Editing a nanobody against an IPT/TIG domain-containing protein

The target is an IPT/TIG domain-containing protein from Gloeobacter kilaueensis: MTMAVTGVAAIITSGNAFAYSVTSCTPPPPEIPLNPGATITVAGSGLSQTAQVVFNAPFPVGGGLAPFQIVNDSKLIITVPQLSGGAYRIFLSNNKPFGQGYATAQCEGYYQVASPPPGP

The starting nanobody, numbered sequentially along its chain: QVQLVETGGGLVQPGGSLKLSCAASGSTFNIFSMGWYRQAPGKQRELVATMLAGVITYSEDSVKGRFTISRDNAKNTVYLQMNSLKPEDTAVYYCNAATEEDLSEPYWGQGTQVTVSS

Here is the predicted structure of the unmutated complex.
């Protein structure tokens, strides 16, 4: 029941024995916007099944995929991608279809991402 | 509460094209993903294509190069452009959407029939 602390959805109903969950994201949302290239460390369980990390903002803005490195089943490192400046939710998921093993989890709170600097 | 309405299905000959639309309405503020599934008679519903956060993710191998998912950035509408249709593509096509509030419980449309036959 990790969703009570971190805003994580209860994904304990997957057909596998291993839950897919996030227990913390470090740093938590800072007051200063994060620049692209900054890192966020995710602690949780089942993280070795992660297929994508998404920064999401409300329609129609959308968001983007973030690069990530699976360190082990309990630790994953996200690199903040280059996005339009704004507030984003961070979601992790496997690549299974809904009703056929889909699992997802999220970092709590909204992460501010800085606008890219103006070009030359 | 999100409502999804699919349109654009119909009867088409092999080799033909159709463009499906899925319009989302209601509390669409936190839509995380939209996608297309299909279900042929006697088969389980299968994933066709998905967009997450407005970014095209992966499409199913049997439709790759023939079907393209896209989105109208100004609207909560996702499309499935289907080219080079084959009889094997005959199915009911369902749109779905998941919101940030309930990532494990997607909303589904009523479906639109696509029939590919001579």
């Amino acid at each position: 029941m990790t969703m009570a602390v971190t805003g994580v959805a209860a994904i304990i109903t997957s057909g596998n024995a291993f839950a897919y969950s996030v227990t913390s994201c470090t740093p938590p949302p800072p007051e200063i916007p994060l620049n692209p290239g900054a890192t966020i460390t995710v602690a949780g369980s089942g993280l070795s099944q992660t297929a994508q990390v998404v920064f999401n903002a409300p329609f129609p803005v959308g968001g983007g995929l973030a690069p990530f490195q699976i360190v082990n089943d309990s630790k994953l490192i996200i690199t903040v991608p280059q996005l339009s400046g704004g507030a984003y939710r961070i979601f992790l998921s496997n690549n299974k279809p809904f009703g056929q093993g889909y699992a997802t989890a999220q970092c709590e709170g909204y992460y501010q991402v800085a606008s890219p600097p103006p070009g030359p | 509460q999100v409502q999804l309405v699919e349109t654009g299905g119909g009867l088409v000959q092999p080799g033909g094209s159709l463009k499906l639309s899925c319009a989302a309405s209601g509390s669409t503020f936190n839509i995380f993903s939209m996608g297309w599934y299909r279900q042929a008679p006697g088969k389980q519903r299968e994933l066709v294509a998905t967009m997450l956060a407005g970014v095209i993710t992966y499409s199913e191998d049997s439709v790759k190069g023939r079907f393209t998912i896209s989105r109208d950035n100004a609207k909560n509408t996702v499309y499935l452009q289907m080219n080079s249709l084959k009889p094997e593509d005959t199915a009911v096509y369902y749109c779905n959407a998941a919101t940030e509030e309930d990532l494990s419980e997607p909303y589904w449309g009523q479906g639109t029939q696509v029939t590919v036959s001579s």

Nothing here is measured: all structures and effects on binding are a model's predictions.

Q: The binder's A53, in CDR2, touches target N56 and G63, with a backbone hydrogen bond to G63. Its N96, in CDR3, rests on target F98. What does A53R+N96D do?

A: Predicted binding is greatly reduced, and no reliable pose emerges. Arginine may be too long for such a close approach, or aspartate may suit the aromatic F98 poorly.

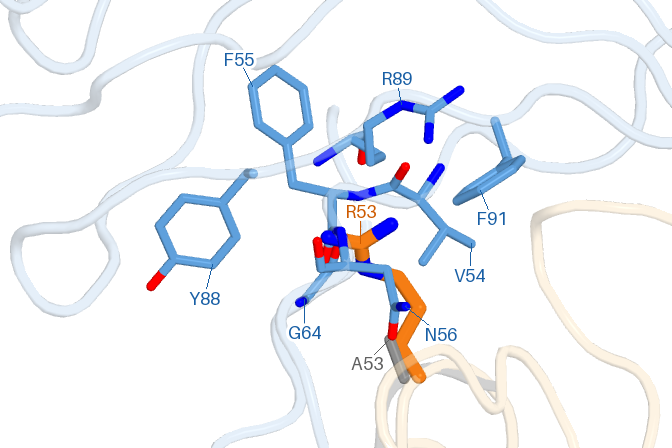
A53R laid onto the earlier pose near target N56 and G64, with the old side chain gray, the new orange and the target blue. Here and below, any dashes link polar atoms that lie close in one sampled model; a bond that most other predictions lack is treated as absent in the text.

Q: Binder V55, in CDR2, lies against target G64 and L65, and L103, in CDR3, against target F91 and T104. How does V55T+L103R fare?

A: It is far less likely to bind, by the model, and its placement is uncertain. Charge beside F91 is a plausible cost, though both edits remove hydrophobic surface.

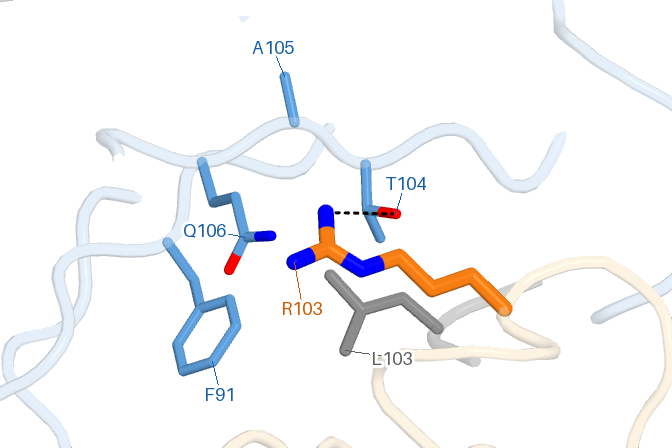
L103R beside target F91 and T104.

Q: In CDR1, F29 grazes target P58 and F59, while F32 covers target V54, N56 and F91. What about F29L+F32D?

A: Predicted binding falls sharply, without a dependable pose. Replacing a ring with a small charged group probably leaves V54 and F91 poorly covered.

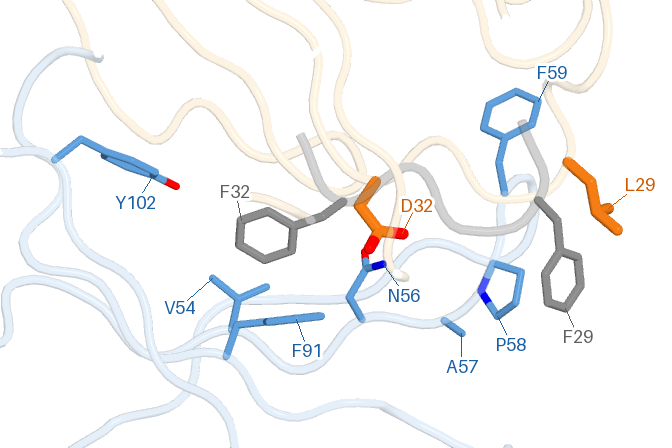
F29L+F32D near target V54, F59 and F91.

Q: Binder I31, in CDR1, leans on target F59, and L103 on target F91 and T104. What comes of I31W+L103W?

A: Predicted binding is reduced, and the model cannot place the binder confidently. Tryptophan keeps both sites hydrophobic, so bulk or shape may be the trouble.

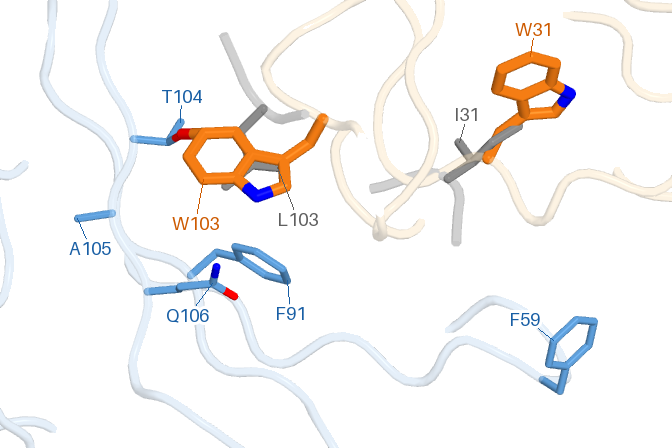
I31W+L103W near target F59, F91 and T104.

Q: Binder F29 skims target P58 and F59, L103 meets target F91 and T104, and P106, in CDR3, sits on target F98. What follows from F29L+L103V+P106E?

A: The model finds binding much less likely and settles on no pose. Valine may fall short of F91, and glutamate trades proline's rigid, nonpolar ring for a charge.

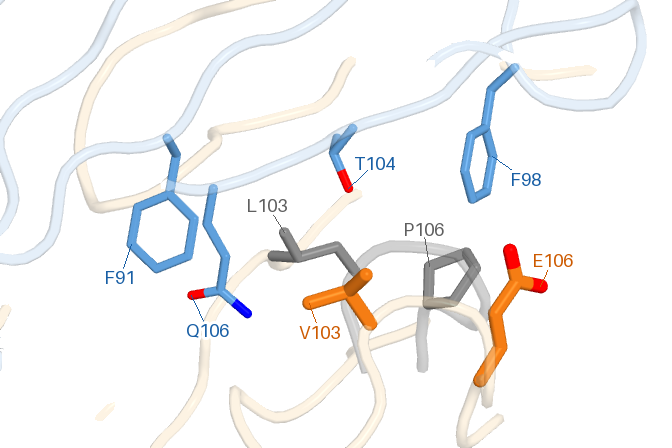
L103V+P106E near target F91, F98 and T104.

Q: In CDR2, L52 touches target V54. In CDR3, E100 hydrogen-bonds to target N56, packs against R89 and F91, and makes a salt bridge with R89. What does L52I+E100D do?

A: Predicted binding is improved, making this the best design so far. I52 keeps V54. D100 loses the salt bridge and the N56 bond, but stays on F91 and gains a backbone hydrogen bond with R89. Binder N30 now reaches target P58. Isoleucine may fit better, though neither edit is tested alone.

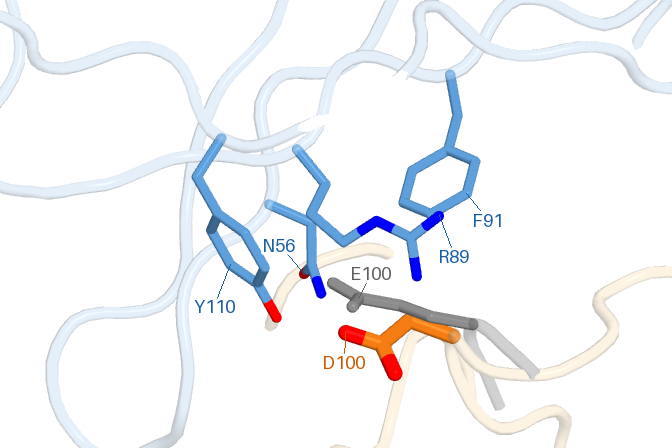
E100D among target N56, R89 and F91.

Q: Binder F32 covers target V54, N56 and F91, S33 brushes target F98, and A53 holds target G63. How does F32Y+S33T+A53V compare?

A: It is less likely to bind, by the model. Y32 keeps the same partners, T33 has no steady one, and V53 touches G62 and G63 without the backbone bond. Binder I56 loses target G64 and L65, although binder V55 and N73 pick up L65 and F59. The larger valine may displace CDR2.

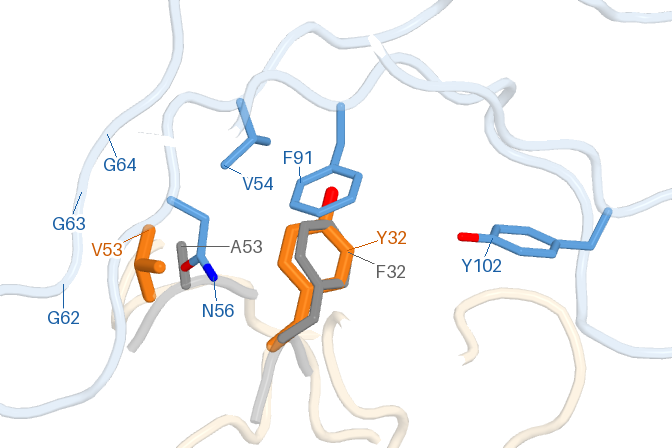
F32Y+A53V near target V54, G63 and F91.

Q: In CDR3, E101 has no lasting target contact, and S104 just reaches target Y102 and T104. What about E101D+S104E?

A: Predicted binding drops steeply, with no trustworthy pose. The old contacts do not explain this, though extra negative charge may unsettle an already acidic loop.

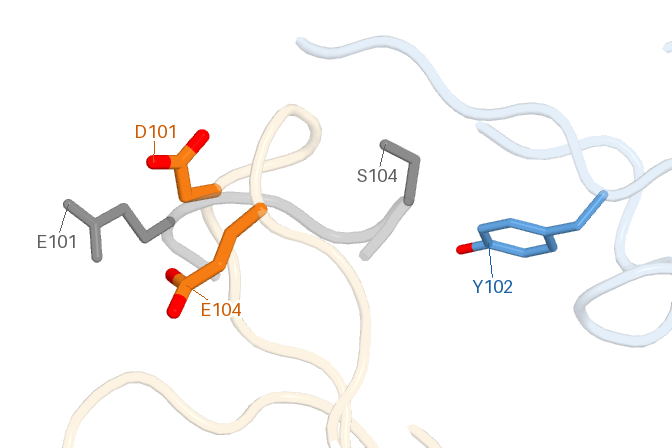
E101D+S104E laid onto the earlier pose near target Y102.

Q: Binder N96 rests on target F98, and L103 on target F91 and T104. What happens with N96L+L103M?

A: Binding becomes far less likely in the model, and the pose is unresolved. Both new residues are hydrophobic, suggesting that matching aromatic partners in character is not enough without the right shape.

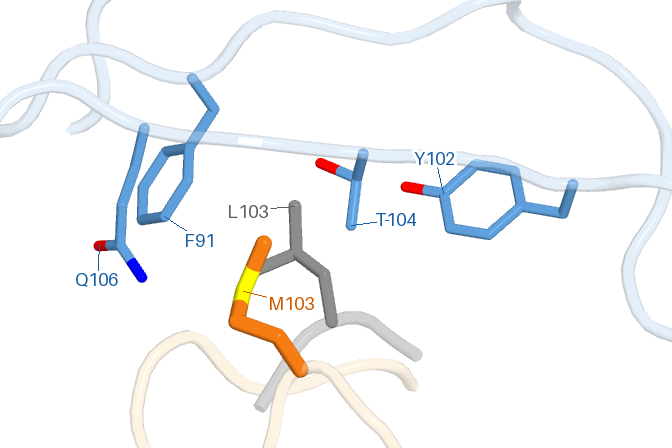
L103M laid onto the earlier pose near target F91 and T104.

Q: Binder F32 lies over target V54, N56 and F91, and A53 bonds to the backbone of target G63. What does F32Q+A53T bring?

A: A large reduction in predicted binding, and no clear placement. Glutamine lacks the aromatic face, while branched threonine may crowd the approach to G63.

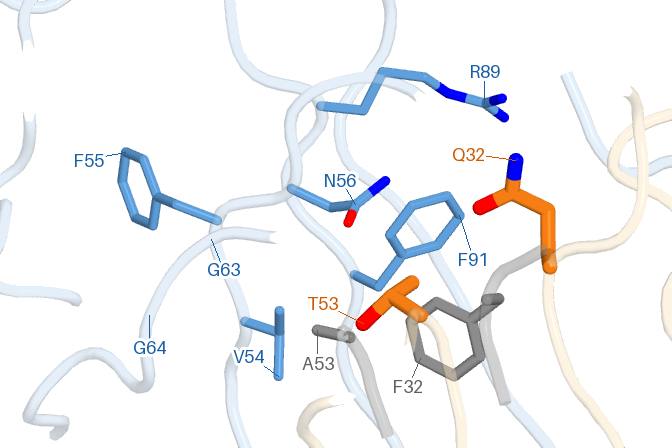
F32Q+A53T near target V54, G63 and F91.

Q: Binder V55 now only grazes target G63 and G64. D100 touches target F91 and shares a backbone bond with R89, while E101 has no steady partner. How does V55T+D100E+E101D fare?

A: It is more likely to bind, by the model, and becomes the best design so far. T55 hydrogen-bonds to the G63 backbone, and E100 recovers the N56 bond and R89 salt bridge. D101 stays unengaged, and binder N30 leaves target P58. Threonine's hydroxyl and glutamate's reach plausibly help. V55T and E101D each appeared in a losing design, so their company matters.

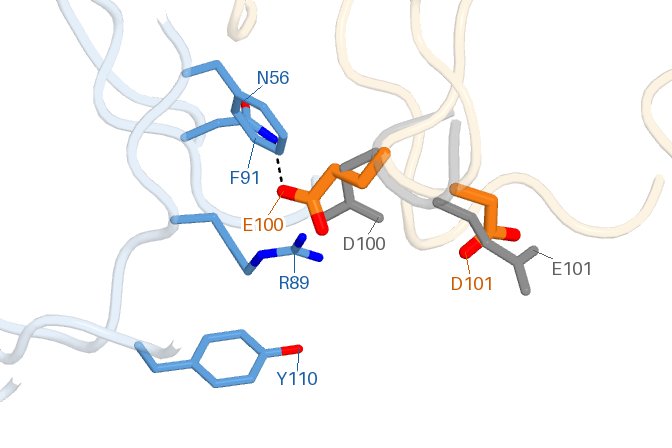
D100E+E101D near target N56, R89 and F91.

Q: Binder I31 now lightly touches target N56, and S104 skims target Y102 and T104. What comes of I31L+S104A?

A: Predicted binding is greatly reduced. L31 still grazes N56, and A104 only Y102. Binder A53 gains target N56, while framework L47 loses target P97. Such modest shifts hardly explain so large a fall.

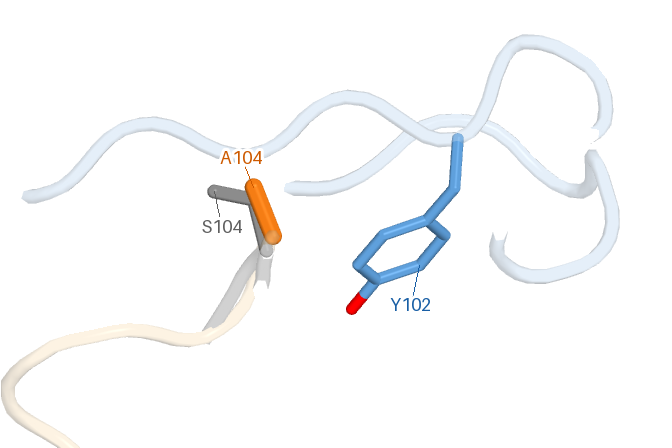
S104A beside target Y102.

Q: Binder F29 brushes target P58 and F59, E100 engages target N56, R89 and F91, and S104 is just within reach of target Y102 and T104. What about F29S+E100D+S104E?

A: The model rates binding as less likely. S29 forms a backbone bond with F59, D100 keeps the salt bridge but loses N56, and E104 makes only glancing contact. Binder A53 gains target N56, and R71 bonds to the target's P60 backbone. However, binder Y37, R45 and N96 lose contacts with target P97, Q100 and F98 respectively, and loosening that loop may outweigh the gains.

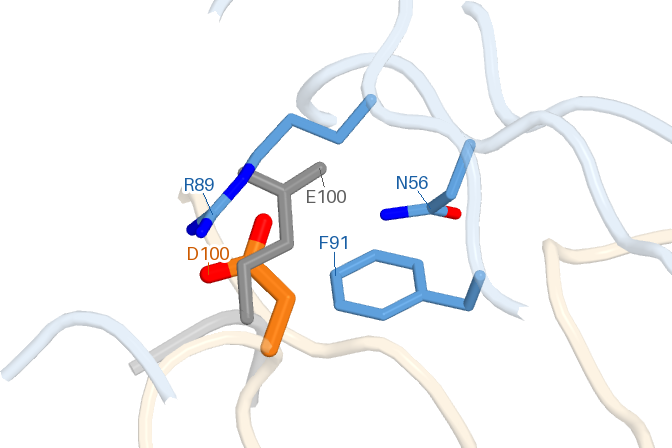
E100D near target N56, R89 and F91.

Q: Binder A53 holds target G63, N96 touches target F98, and S104 grazes target Y102 and T104. What does A53V+N96R+S104D do?

A: Predicted binding falls a long way, leaving no credible pose. Every replacement for A53 has been larger and part of a losing design, which suggests limited room, though the new charges could also be responsible.

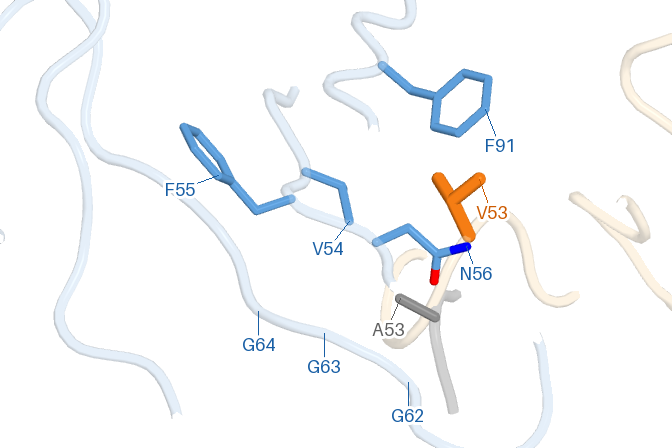
A53V near target G62, G63 and G64.

Q: Binder E100 bonds to target N56 and R89, and S104 lies lightly against target Y102 and T104. What happens with just E100D+S104E?

A: Predicted binding is sharply reduced, and the pose is uncertain. The same pair lost less with F29S, so that serine seems to soften the damage. Since D100 once appeared in a winner, its cost probably depends on its neighbors.

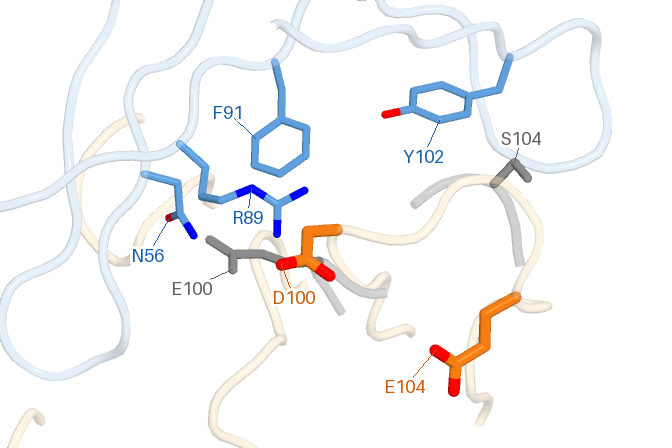
E100D+S104E laid onto the earlier pose near target R89 and Y102.

Q: In CDR2, A53 pairs with target G63 and Y58 hydrogen-bonds to target Q52, while binder P106 rests on target F98. How does A53T+Y58T+P106L compare?

A: It is much less likely to bind, by the model, with no secure placement. Crowding at G63, lost reach toward Q52 and a floppier CDR3 are all possible causes.

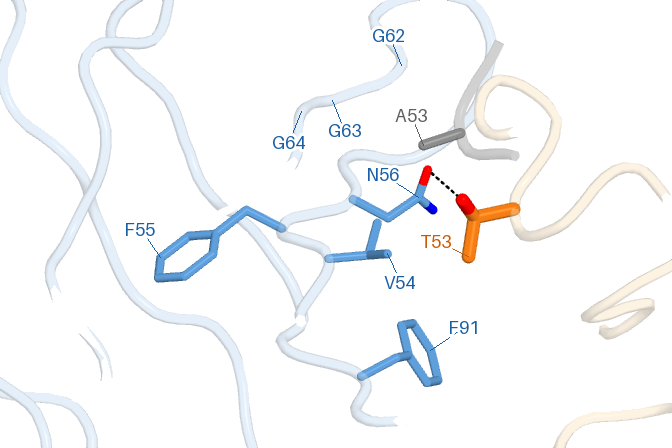
A53T near target G62, G63 and G64.

Q: Binder S104 skims target Y102 and T104, and its neighbor E105 has no steady target contact. What does S104E+E105R do?

A: Predicted binding is improved, and both edits are kept. E104 packs along target Y102, A103 and T104, hydrogen-bonding to both the backbone and side chain of T104. Framework W108 gains target F98, while R105 has no steady partner. The earlier designs with S104E all had D100 and E105, so arginine may offset the loop's negative charge, or E100 may position it better.

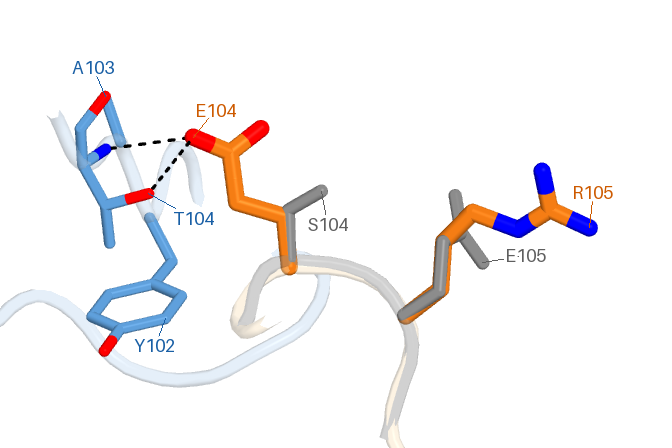
S104E+E105R beside target Y102, A103 and T104.

That design is the best overall, carrying L52I+V55T+E101D+S104E+E105R. It has a confidently modelled interface and is predicted to be far more likely to bind than the start.

Its sequence: QVQLVETGGGLVQPGGSLKLSCAASGSTFNIFSMGWYRQAPGKQRELVATMIAGTITYSEDSVKGRFTISRDNAKNTVYLQMNSLKPEDTAVYYCNAATEDDLERPYWGQGTQVTVSS

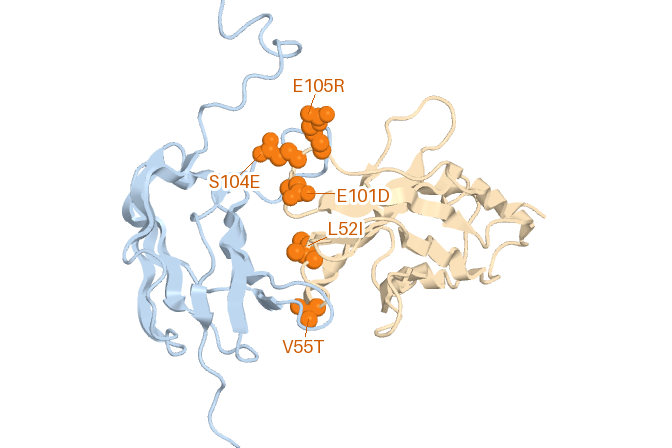
The final complex, with the target pale blue, the binder pale orange and side chains that differ from the start as orange spheres.

What does this target want? The predictions favor well-fitted nonpolar cover for its hydrophobic patches: binder F32 over target V54 and F91, I52 and I56 on target V54, and L103 on target F91. Around target P97 and F98, they favor keeping binder Y37, L47, N96, P106 and W108, with R71 against target F59.

Among polar contacts, they favor a small A53 and a hydroxyl-bearing T55 at the backbone of target G63, a long acidic E100 for target N56 and R89, and E104 at target T104 when accompanied by E100 and R105.

They discourage enlarging binder A53, exchanging F32 for a nonaromatic polar residue, replacing N96, L103 or P106, and adding uncompensated negative charge to CDR3. Because the edits always come in groups, these are preferences for combinations more than verdicts on single residues.